# Side-chain swaps in a nanobody against a SnoaL-like polyketide cyclase

Target, a SnoaL-like polyketide cyclase from Bacteroidota (possibly one domain of the protein): MSNKRELDNLSPVEKVLHFWNNVWSPPYNLDLIDELMVEDFIITNSGKDIIGRDNFKAWVAGFLKTVTDSKLENLEIFESKDGTRVVSRWKFTGYHNGMFGITPNGKPIELTGTAIWEIRDNKLAHNWVERSAFEVYKQLI

Starting nanobody: EVQLVESGGGLVQAGGSLRLSCVASGIDSGNGIMAWYRQPPGNERDWVATIYGSELLYADSVKGRFTVSRDNAKNTLYLQMNSLEPEDTATYYCWDEFFQIWGQGTLVTVSS

Computed backbone of the complex, before any changes:
Amino acid sequence: MSNKRELDNLSPVEKVLHFWNNVWSPPYNLDLIDELMVEDFIITNSGKDIIGRDNFKAWVAGFLKTVTDSKLENLEIFESKDGTRVVSRWKFTGYHNGMFGITPNGKPIELTGTAIWEIRDNKLAHNWVERSAFEVYKQLI
Amino acid sequence: EVQLVESGGGLVQAGGSLRLSCVASGIDSGNGIMAWYRQPPGNERDWVATIYGSELLYADSVKGRFTVSRDNAKNTLYLQMNSLEPEDTATYYCWDEFFQIWGQGTLVTVSS
């Protein structure tokens, strides 16, 4: 269990890296979402929102079940001068285990994304992300 | 409450046509990835057709016979199914990629 005071001392960039390295990669510690994010957290993709930290946690859990041996590698990361924004470019890899409702076949997958994170109240508050979901989808159908 | 609701299924003779609808509520599906899948009796769920913005993709087995379309004003995805064959018999499901949600399905039965 992570120390809450240690998490509060992480920089904006370090908070995002801690999330990537522990939730989307082994050990897949979903409880870090409760520690790192505000209760009214929002993820936005293509103008669509999932609102609420609990809804986001469920969304992450559902997605992780569809990919085995998954991990996320951050390719590039930096924060704004005032520390209220973090930009992250990343690569998520693993093996197809039910992505997009498609019968699992173990095919290797590589999903890339670019995200802007909002920092509010010393926590992650909003993630605006665009992902290569359609390109991966086309490879699996 | 976020949900997808399919309708328009039924019994039809081979060579006939049906139009399926999928109404989204509690979300705005916009120009995101949405798809139709079908599950034949006793079989796995199979991909049928996908729409993403202006991109349309079809399974080989339905190309030229099925057309997927979207009416954003009605928040509705459509599947126009023409020249139906008995092998098209299945429960048809609507799916949204981002929300990772499925509808309850609508049964299509094509008799010979």

The site on the target combined a strand region carrying Asn45, Lys48, Ile50 and Arg131, a helix bearing Trp59 and Phe63, a loop around Phe100, and a helical face running through Phe134, Tyr137 and Lys138. The nanobody's CDR3 lay against the strands, the Trp59 helix and the loop, while CDR2 and nearby framework residues covered the Phe134 face. Numbering is sequential along each chain and follows no antibody scheme.

Nothing here was measured: both the structures and the effects on binding came from prediction. Each variant was built on and compared with the reference, meaning the best design up to that point.

## Variant 1

With serine 29 changed to tyrosine and tyrosine 52 to valine, predicted binding resembled that of the reference. In CDR1, Ser29 had made a backbone hydrogen bond to the target's Lys48, whereas Tyr29 found no lasting partner. In CDR2, the smaller Val52 still lay against the target's Phe134, and the binder's Ile33 picked up the target's Tyr137. Either the changes mattered little or they offset each other, and neither swap was kept.

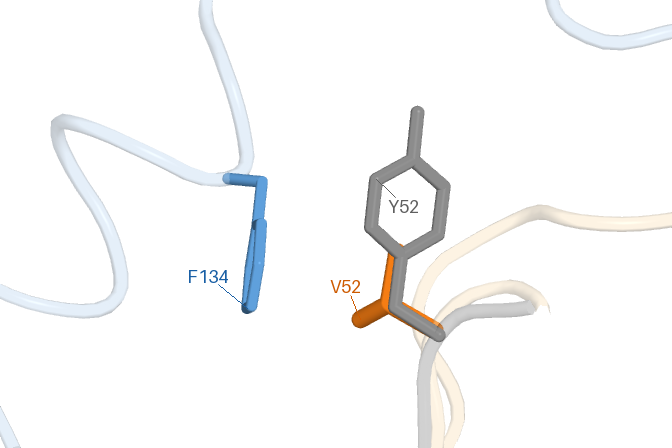
Tyrosine 52 to valine beside the target's Phe134, with the old side chain in gray, the new one in orange and the target in blue. Only one of the repeated predictions is pictured each time, with dashes for its possible hydrogen bonds; a bond that most other predictions lack is treated as absent in the text.

## Variant 2

The next variant took glycine 53 to arginine and glutamine 100 to isoleucine, and its computed binding was on par with the reference. Arg53 in CDR2, like the glycine, made no persistent contact with the target. Ile100 in CDR3 rested on the target's Phe63 just as the glutamine had, so the more hydrophobic side chain reached no new partner. The reference stood.

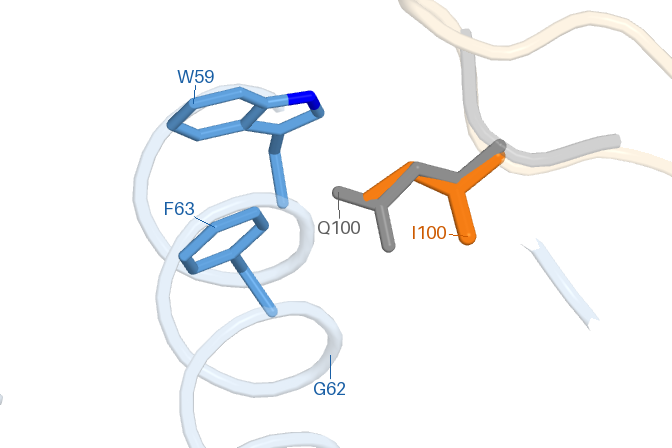
Glutamine 100 to isoleucine, with the target's Trp59, Gly62 and Phe63.

## Variant 3

Swapping glutamine 100 to methionine was predicted to tighten the binder's hold. Glutamine had touched only the target's Phe63, but methionine spread across Trp59, Gly62 and Phe63. This aromatic patch probably suited a side chain that was both long and nonpolar: glutamine has the reach but a polar tip, while isoleucine is nonpolar but shorter and branched. This variant became the reference.

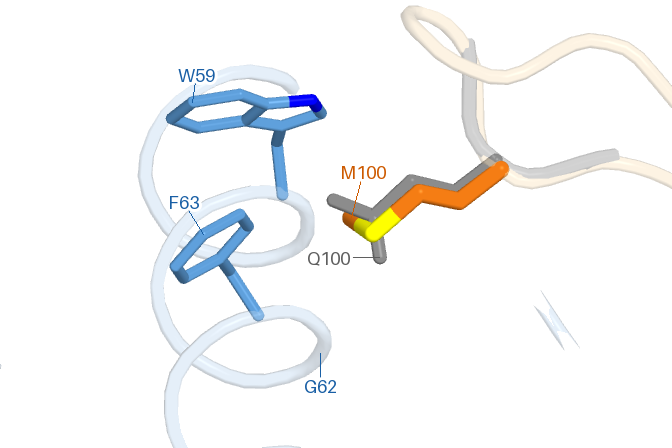
Glutamine 100 to methionine, with the target's Trp59, Gly62 and Phe63.

## Variant 4

Tyrosine 52 to histidine, together with aspartate 96 to glutamate, was a probable improvement in modelled binding. His52 kept a ring against the target's Phe134, and Glu96 in CDR3 kept the salt bridge to the target's Lys48. The new contact lay elsewhere, a salt bridge from the binder's Glu55 to the target's Lys138. This comparison could not divide the credit between the swaps, and both were carried forward.

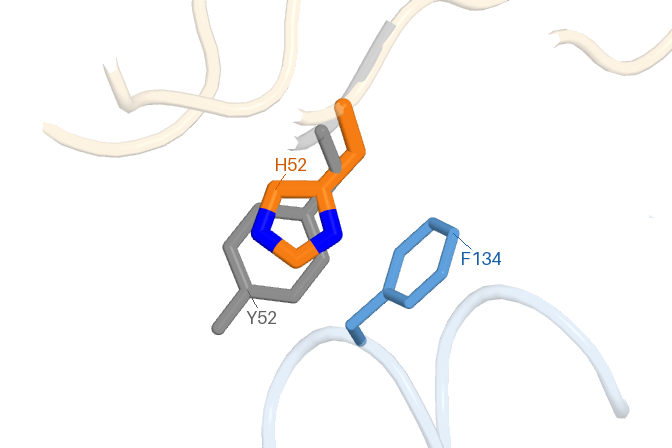
Tyrosine 52 to histidine, with the target's Phe134.

## Variant 5

For the aspartate 28 to glutamate variant, predicted binding persisted essentially unchanged. This CDR1 position only grazed the target's Lys48, and lengthening the acid did not turn that into a salt bridge. The aspartate stayed.

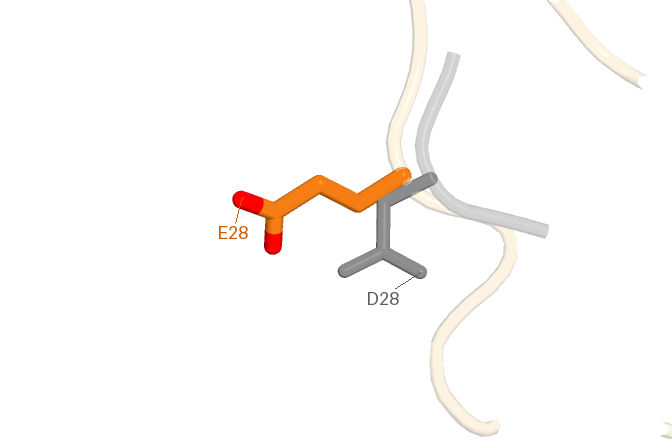
Aspartate 28 to glutamate, with no target residue near enough to be drawn.

## Variant 6

The computed effect of returning glutamate 96 to aspartate was detrimental. Both acids paired with the target's Lys48, and the binder's Tyr37 even gained a hydrogen bond to the target's Tyr137, so the contacts alone did not explain the loss. Glutamate's extra methylene may have allowed a less strained salt bridge. Because this swap was made alone, it supported a real contribution from Glu96 in variant 4, and the glutamate was retained.

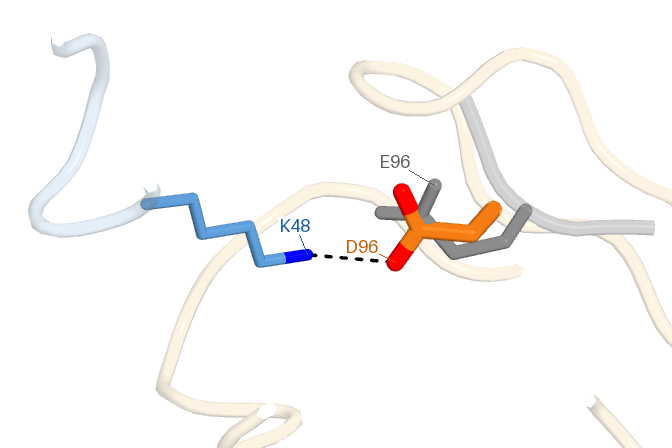
Glutamate 96 to aspartate, with the target's Lys48.

## Variant 7

Predicted binding by the aspartate 28 to threonine variant matched that of the reference. Threonine merely brushed the target's Lys48, as aspartate had, suggesting that the negative charge here did little. The swap was not adopted.

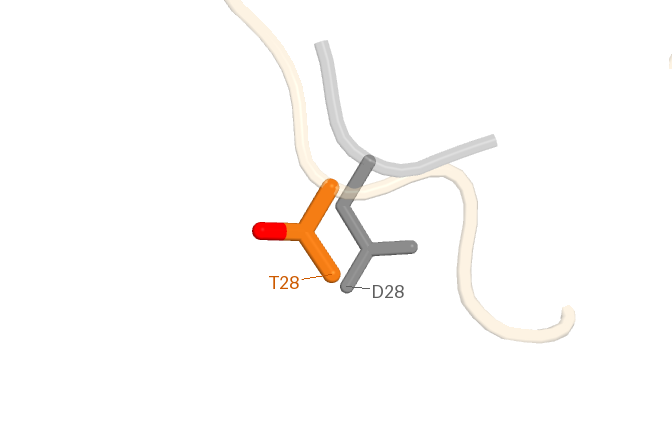
Aspartate 28 to threonine, with no target residue within drawing range.

## Variant 8

When glycine 32 went to glutamate and tryptophan 95 to tyrosine, modelled binding was much weaker than in the reference. In CDR1, Gly32 had scarcely reached the target's Lys48; Glu32 lay against it and hydrogen-bonded to the target's Ser46. The binder's Asp28 also gained a backbone hydrogen bond to Lys48.

In CDR3, Trp95 had spanned the target's Phe100 and Tyr137, whereas the smaller Tyr95 touched Phe100 and Gly101. Losing that aromatic bridge may have outweighed the new polar contacts, although replacing a flexible glycine could also have been costly. Both swaps were dropped.

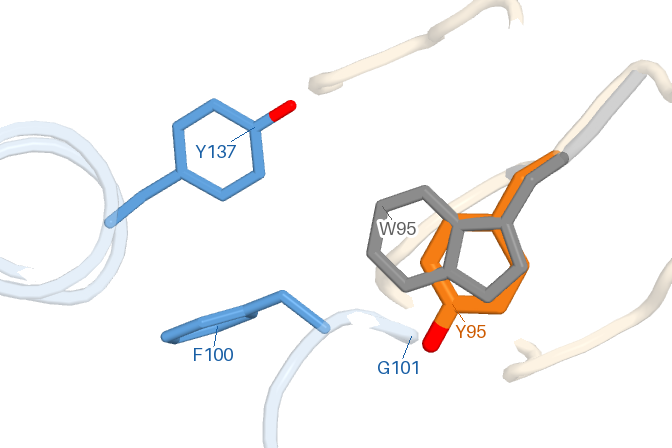
Tryptophan 95 to tyrosine, with the target's Phe100, Gly101 and Tyr137.

## Variant 9

With phenylalanine 98 changed to glutamate, the binder's hold was expected to loosen. This CDR3 ring had nestled among the target's Asn45, Lys48, Ile50 and Trp59. Glutamate kept the backbone hydrogen bond to Trp59 but packed only against Lys48, without forming a salt bridge. The binder's Asp28 again gained a backbone bond to Lys48. The pocket appeared to need a broad nonpolar surface more than a countercharge, and Phe98 stayed.

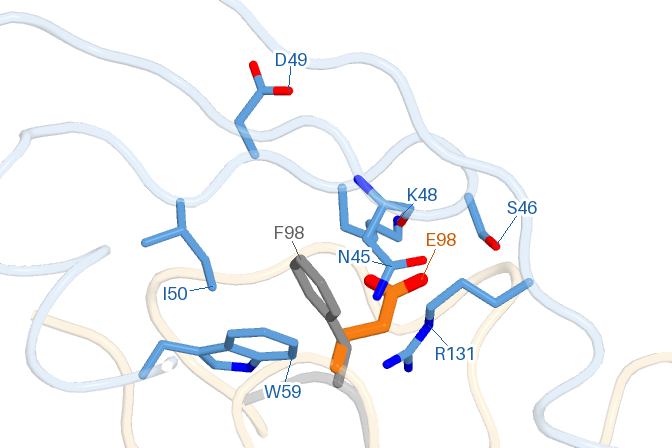
Phenylalanine 98 to glutamate, with target residues including Asn45, Lys48, Ile50 and Trp59.

## Variant 10

Aspartate 28 to asparagine, paired with threonine 50 to asparagine, was a probable severe impairment of computed binding. The complex could not be placed reliably, so there were no new contacts to read. In the reference, Asp28 was peripheral, while Thr50 in CDR2 both hydrogen-bonded to the target's Tyr137 and packed against it. Asparagine can form hydrogen bonds but lacks threonine's methyl group and branching, which made position 50 the likelier cause. Neither swap was kept.

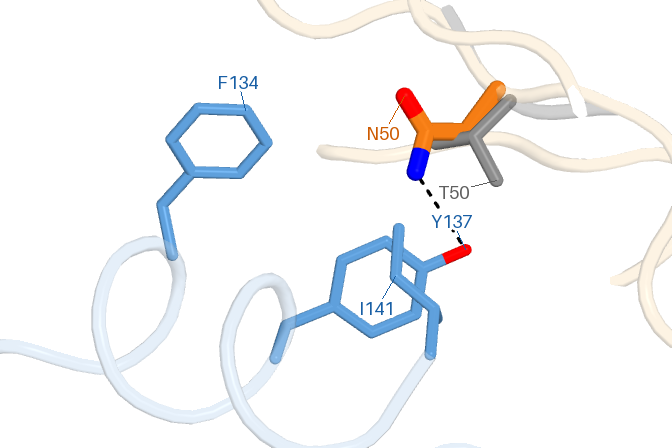
Threonine 50 to asparagine, with the target's Phe134, Tyr137 and Ile141.

## Variant 11

For the variant combining glycine 32 to alanine with glutamate 55 to arginine, predicted binding deteriorated sharply. Ala32 lost even the glycine's marginal contact. Glu55 in CDR2 had lain on the target's Phe134 and paired with Lys138, whereas Arg55 touched Ile141 instead.

The whole binder shifted. Its Ile33 left the target's Phe134 and its Trp47 left Tyr137 and Ile141, while its Trp95 gained Gly101. Repulsion between Arg55 and the target's Lys138 was a plausible cause, though the alanine could not be cleared. The reference was unchanged.

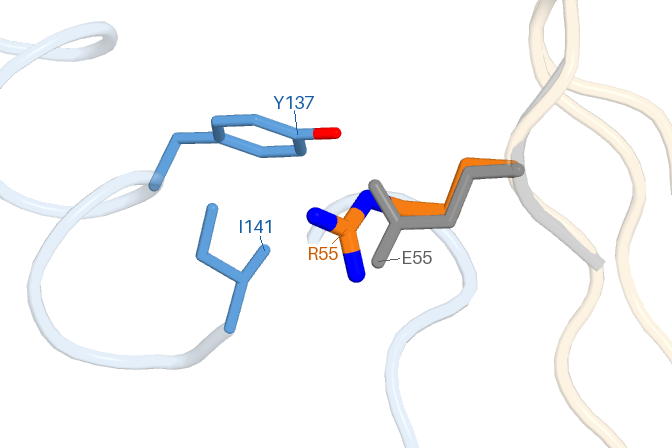
Glutamate 55 to arginine, with the old binder laid onto the new pose and the target's Tyr137 and Ile141 drawn.

## Variant 12

The modelled effect of leucine 57 to tyrosine plus tryptophan 95 to valine was strongly detrimental. No trustworthy binding arrangement emerged. Leu57 in CDR2 had fitted among the target's Phe134, Lys138 and Ile141, where a tyrosine might have been too bulky. Valine was probably too short to span the target's Phe100 and Tyr137 as Trp95 had. Either could have accounted for the loss, and both were discarded.

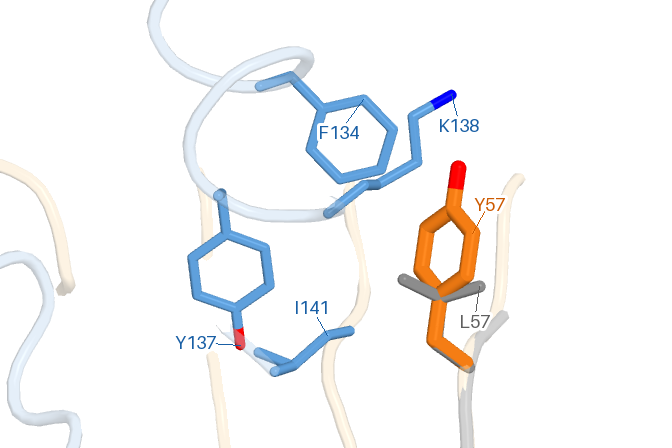
Leucine 57 to tyrosine, laid onto the earlier design's pose, with the target's Phe134, Tyr137, Lys138 and Ile141.

## Variant 13

Computed binding by the aspartate 28 to asparagine variant was similar to that of the reference. The amide, like the acid, only skimmed the target's Lys48, and it was not carried forward. Its lack of effect alone pointed to threonine 50 to asparagine as the damaging swap in variant 10.

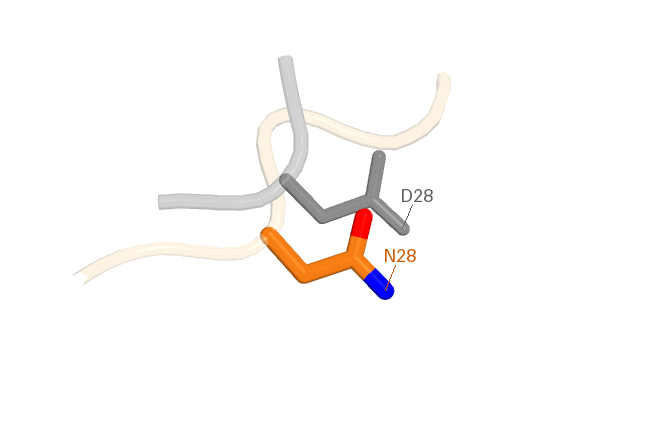
Aspartate 28 to asparagine, with no target residue close enough to appear.

## Variant 14

Next came glutamate 55 to alanine, whose predicted binding was far weaker than that of the reference. The model no longer settled on a dependable complex. Alanine could not supply the salt bridge to the target's Lys138 and offered little to pack against Phe134. Since no positive charge was introduced, repulsion was not needed to explain a loss at this position. The glutamate itself seemed to help seat CDR2, and it was retained.

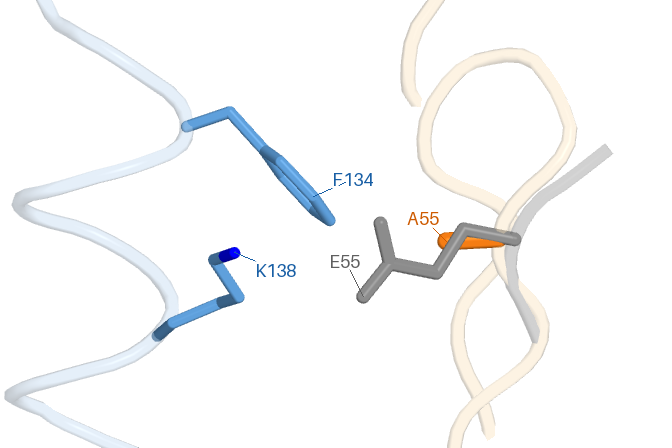
Glutamate 55 to alanine, laid onto the earlier design's pose, with the target's Phe134 and Lys138.

## Variant 15

Trimming isoleucine 33 to valine was predicted to loosen the binder's hold considerably. This CDR1 residue had touched the target's Phe134 and Tyr137, but valine reached only Phe134. The binder's Phe98 also lost its packing against the target's Trp59. One carbon thus appeared to matter for seating the binder across the site, and Ile33 stayed.

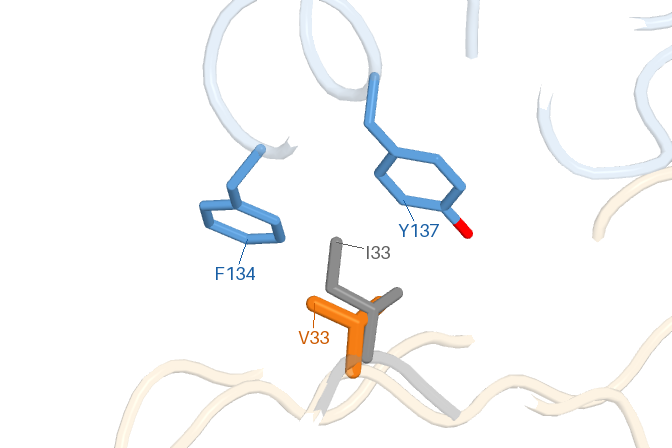
Isoleucine 33 to valine, with the target's Phe134 and Tyr137.

## Variant 16

Tryptophan 95 to tyrosine, this time with glutamate 97 to aspartate, was a probable major impairment of modelled binding. Tyr95 again kept the target's Phe100 and traded Tyr137 for Gly101. Next to it in CDR3, Asp97 still touched that phenylalanine but lost the salt bridge to the target's Arg131, presumably for lack of reach. The binder's Phe98 exchanged packing on the target's Trp59 for Asp49, and its Asp28 gained a backbone hydrogen bond to Lys48.

Every variant that replaced Trp95 had fared badly, but always alongside a second swap, so its share remained uncertain. The reference stood.

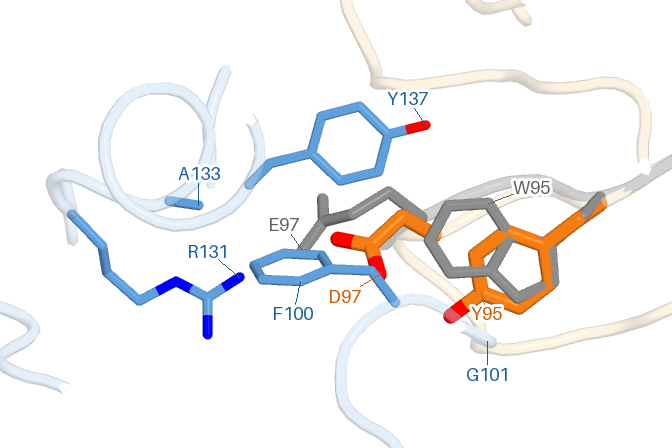
Tryptophan 95 to tyrosine and glutamate 97 to aspartate, with target residues including Phe100, Arg131 and Tyr137.

## Variant 17

For the variant with histidine 52 returned to tyrosine and phenylalanine 98 changed to tryptophan, predicted binding improved. Tyr52 lay on the target's Phe134, as histidine had. Trp98 kept all the phenylalanine's contacts, extended to the target's Ile43 and Arg131, and added a hydrogen bond to the backbone of Lys48, which an indole NH can donate and a phenyl ring cannot.

Fuller occupation of the pocket was the likely explanation, although the swaps were not tested apart. The binder's Glu55 lost its salt bridge to the target's Lys138, so that pairing was evidently not indispensable. Both swaps were kept.

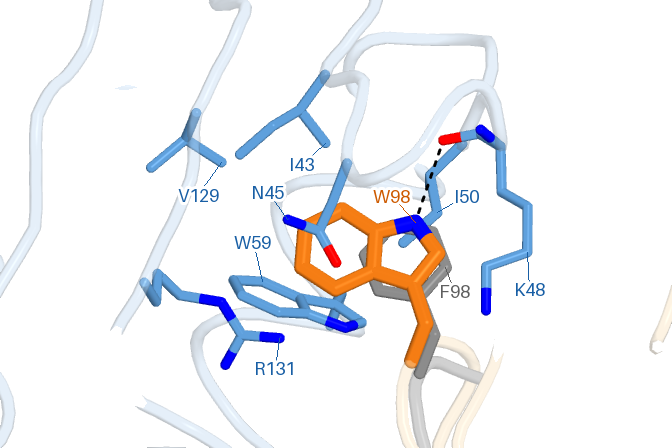
Phenylalanine 98 to tryptophan, with target residues including Ile43, Lys48, Ile50, Trp59 and Arg131.

## The resulting design

Variant 17 was the best overall: EVQLVESGGGLVQAGGSLRLSCVASGIDSGNGIMAWYRQPPGNERDWVATIYGSELLYADSVKGRFTVSRDNAKNTLYLQMNSLEPEDTATYYCWEEWFMIWGQGTLVTVSS

It differed from the start only in CDR3, by aspartate 96 to glutamate, phenylalanine 98 to tryptophan and glutamine 100 to methionine. Its predicted binding was far better than that of the starting nanobody, and its interface was modelled with confidence.

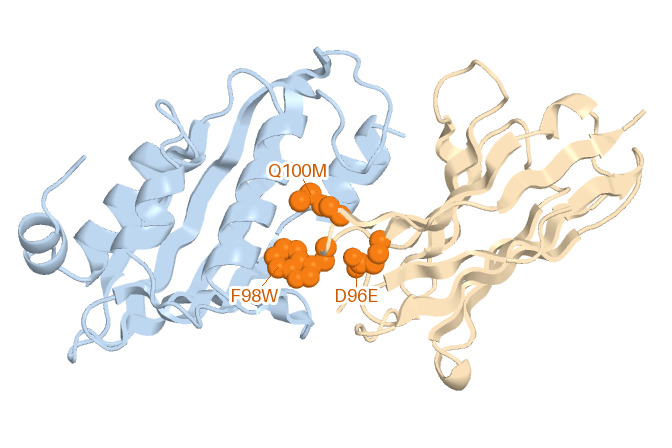
The final complex, with the target in pale blue, the binder in pale orange and the side chains that differ from the start as orange spheres.

## What this target wants from a binder

In CDR3, the predictions favored a large aromatic at binder position 98, filling the pocket between the target's Ile50 and Trp59, and a long, flexible nonpolar residue at 100, lying across Trp59 and Phe63. They favored glutamate at 96 for the target's Lys48. Less directly, they supported glutamate at 97 for Arg131 and tryptophan at 95 to bridge the target's Phe100 and Tyr137.

Against the target's Phe134 and Tyr137, the predictions favored keeping the binder's Ile33 and Glu55, probably Thr50, and more tentatively Leu57. Position 52 kept its contact with several side chains, and position 28 was indifferent to those tried. The changes to avoid were shortening the side chains that spanned neighboring target residues, putting an acid in the pocket at 98, and removing or reversing the charge at 55. Extra hydrogen bonds from CDR1 did not rescue predicted binding when the central packing was lost.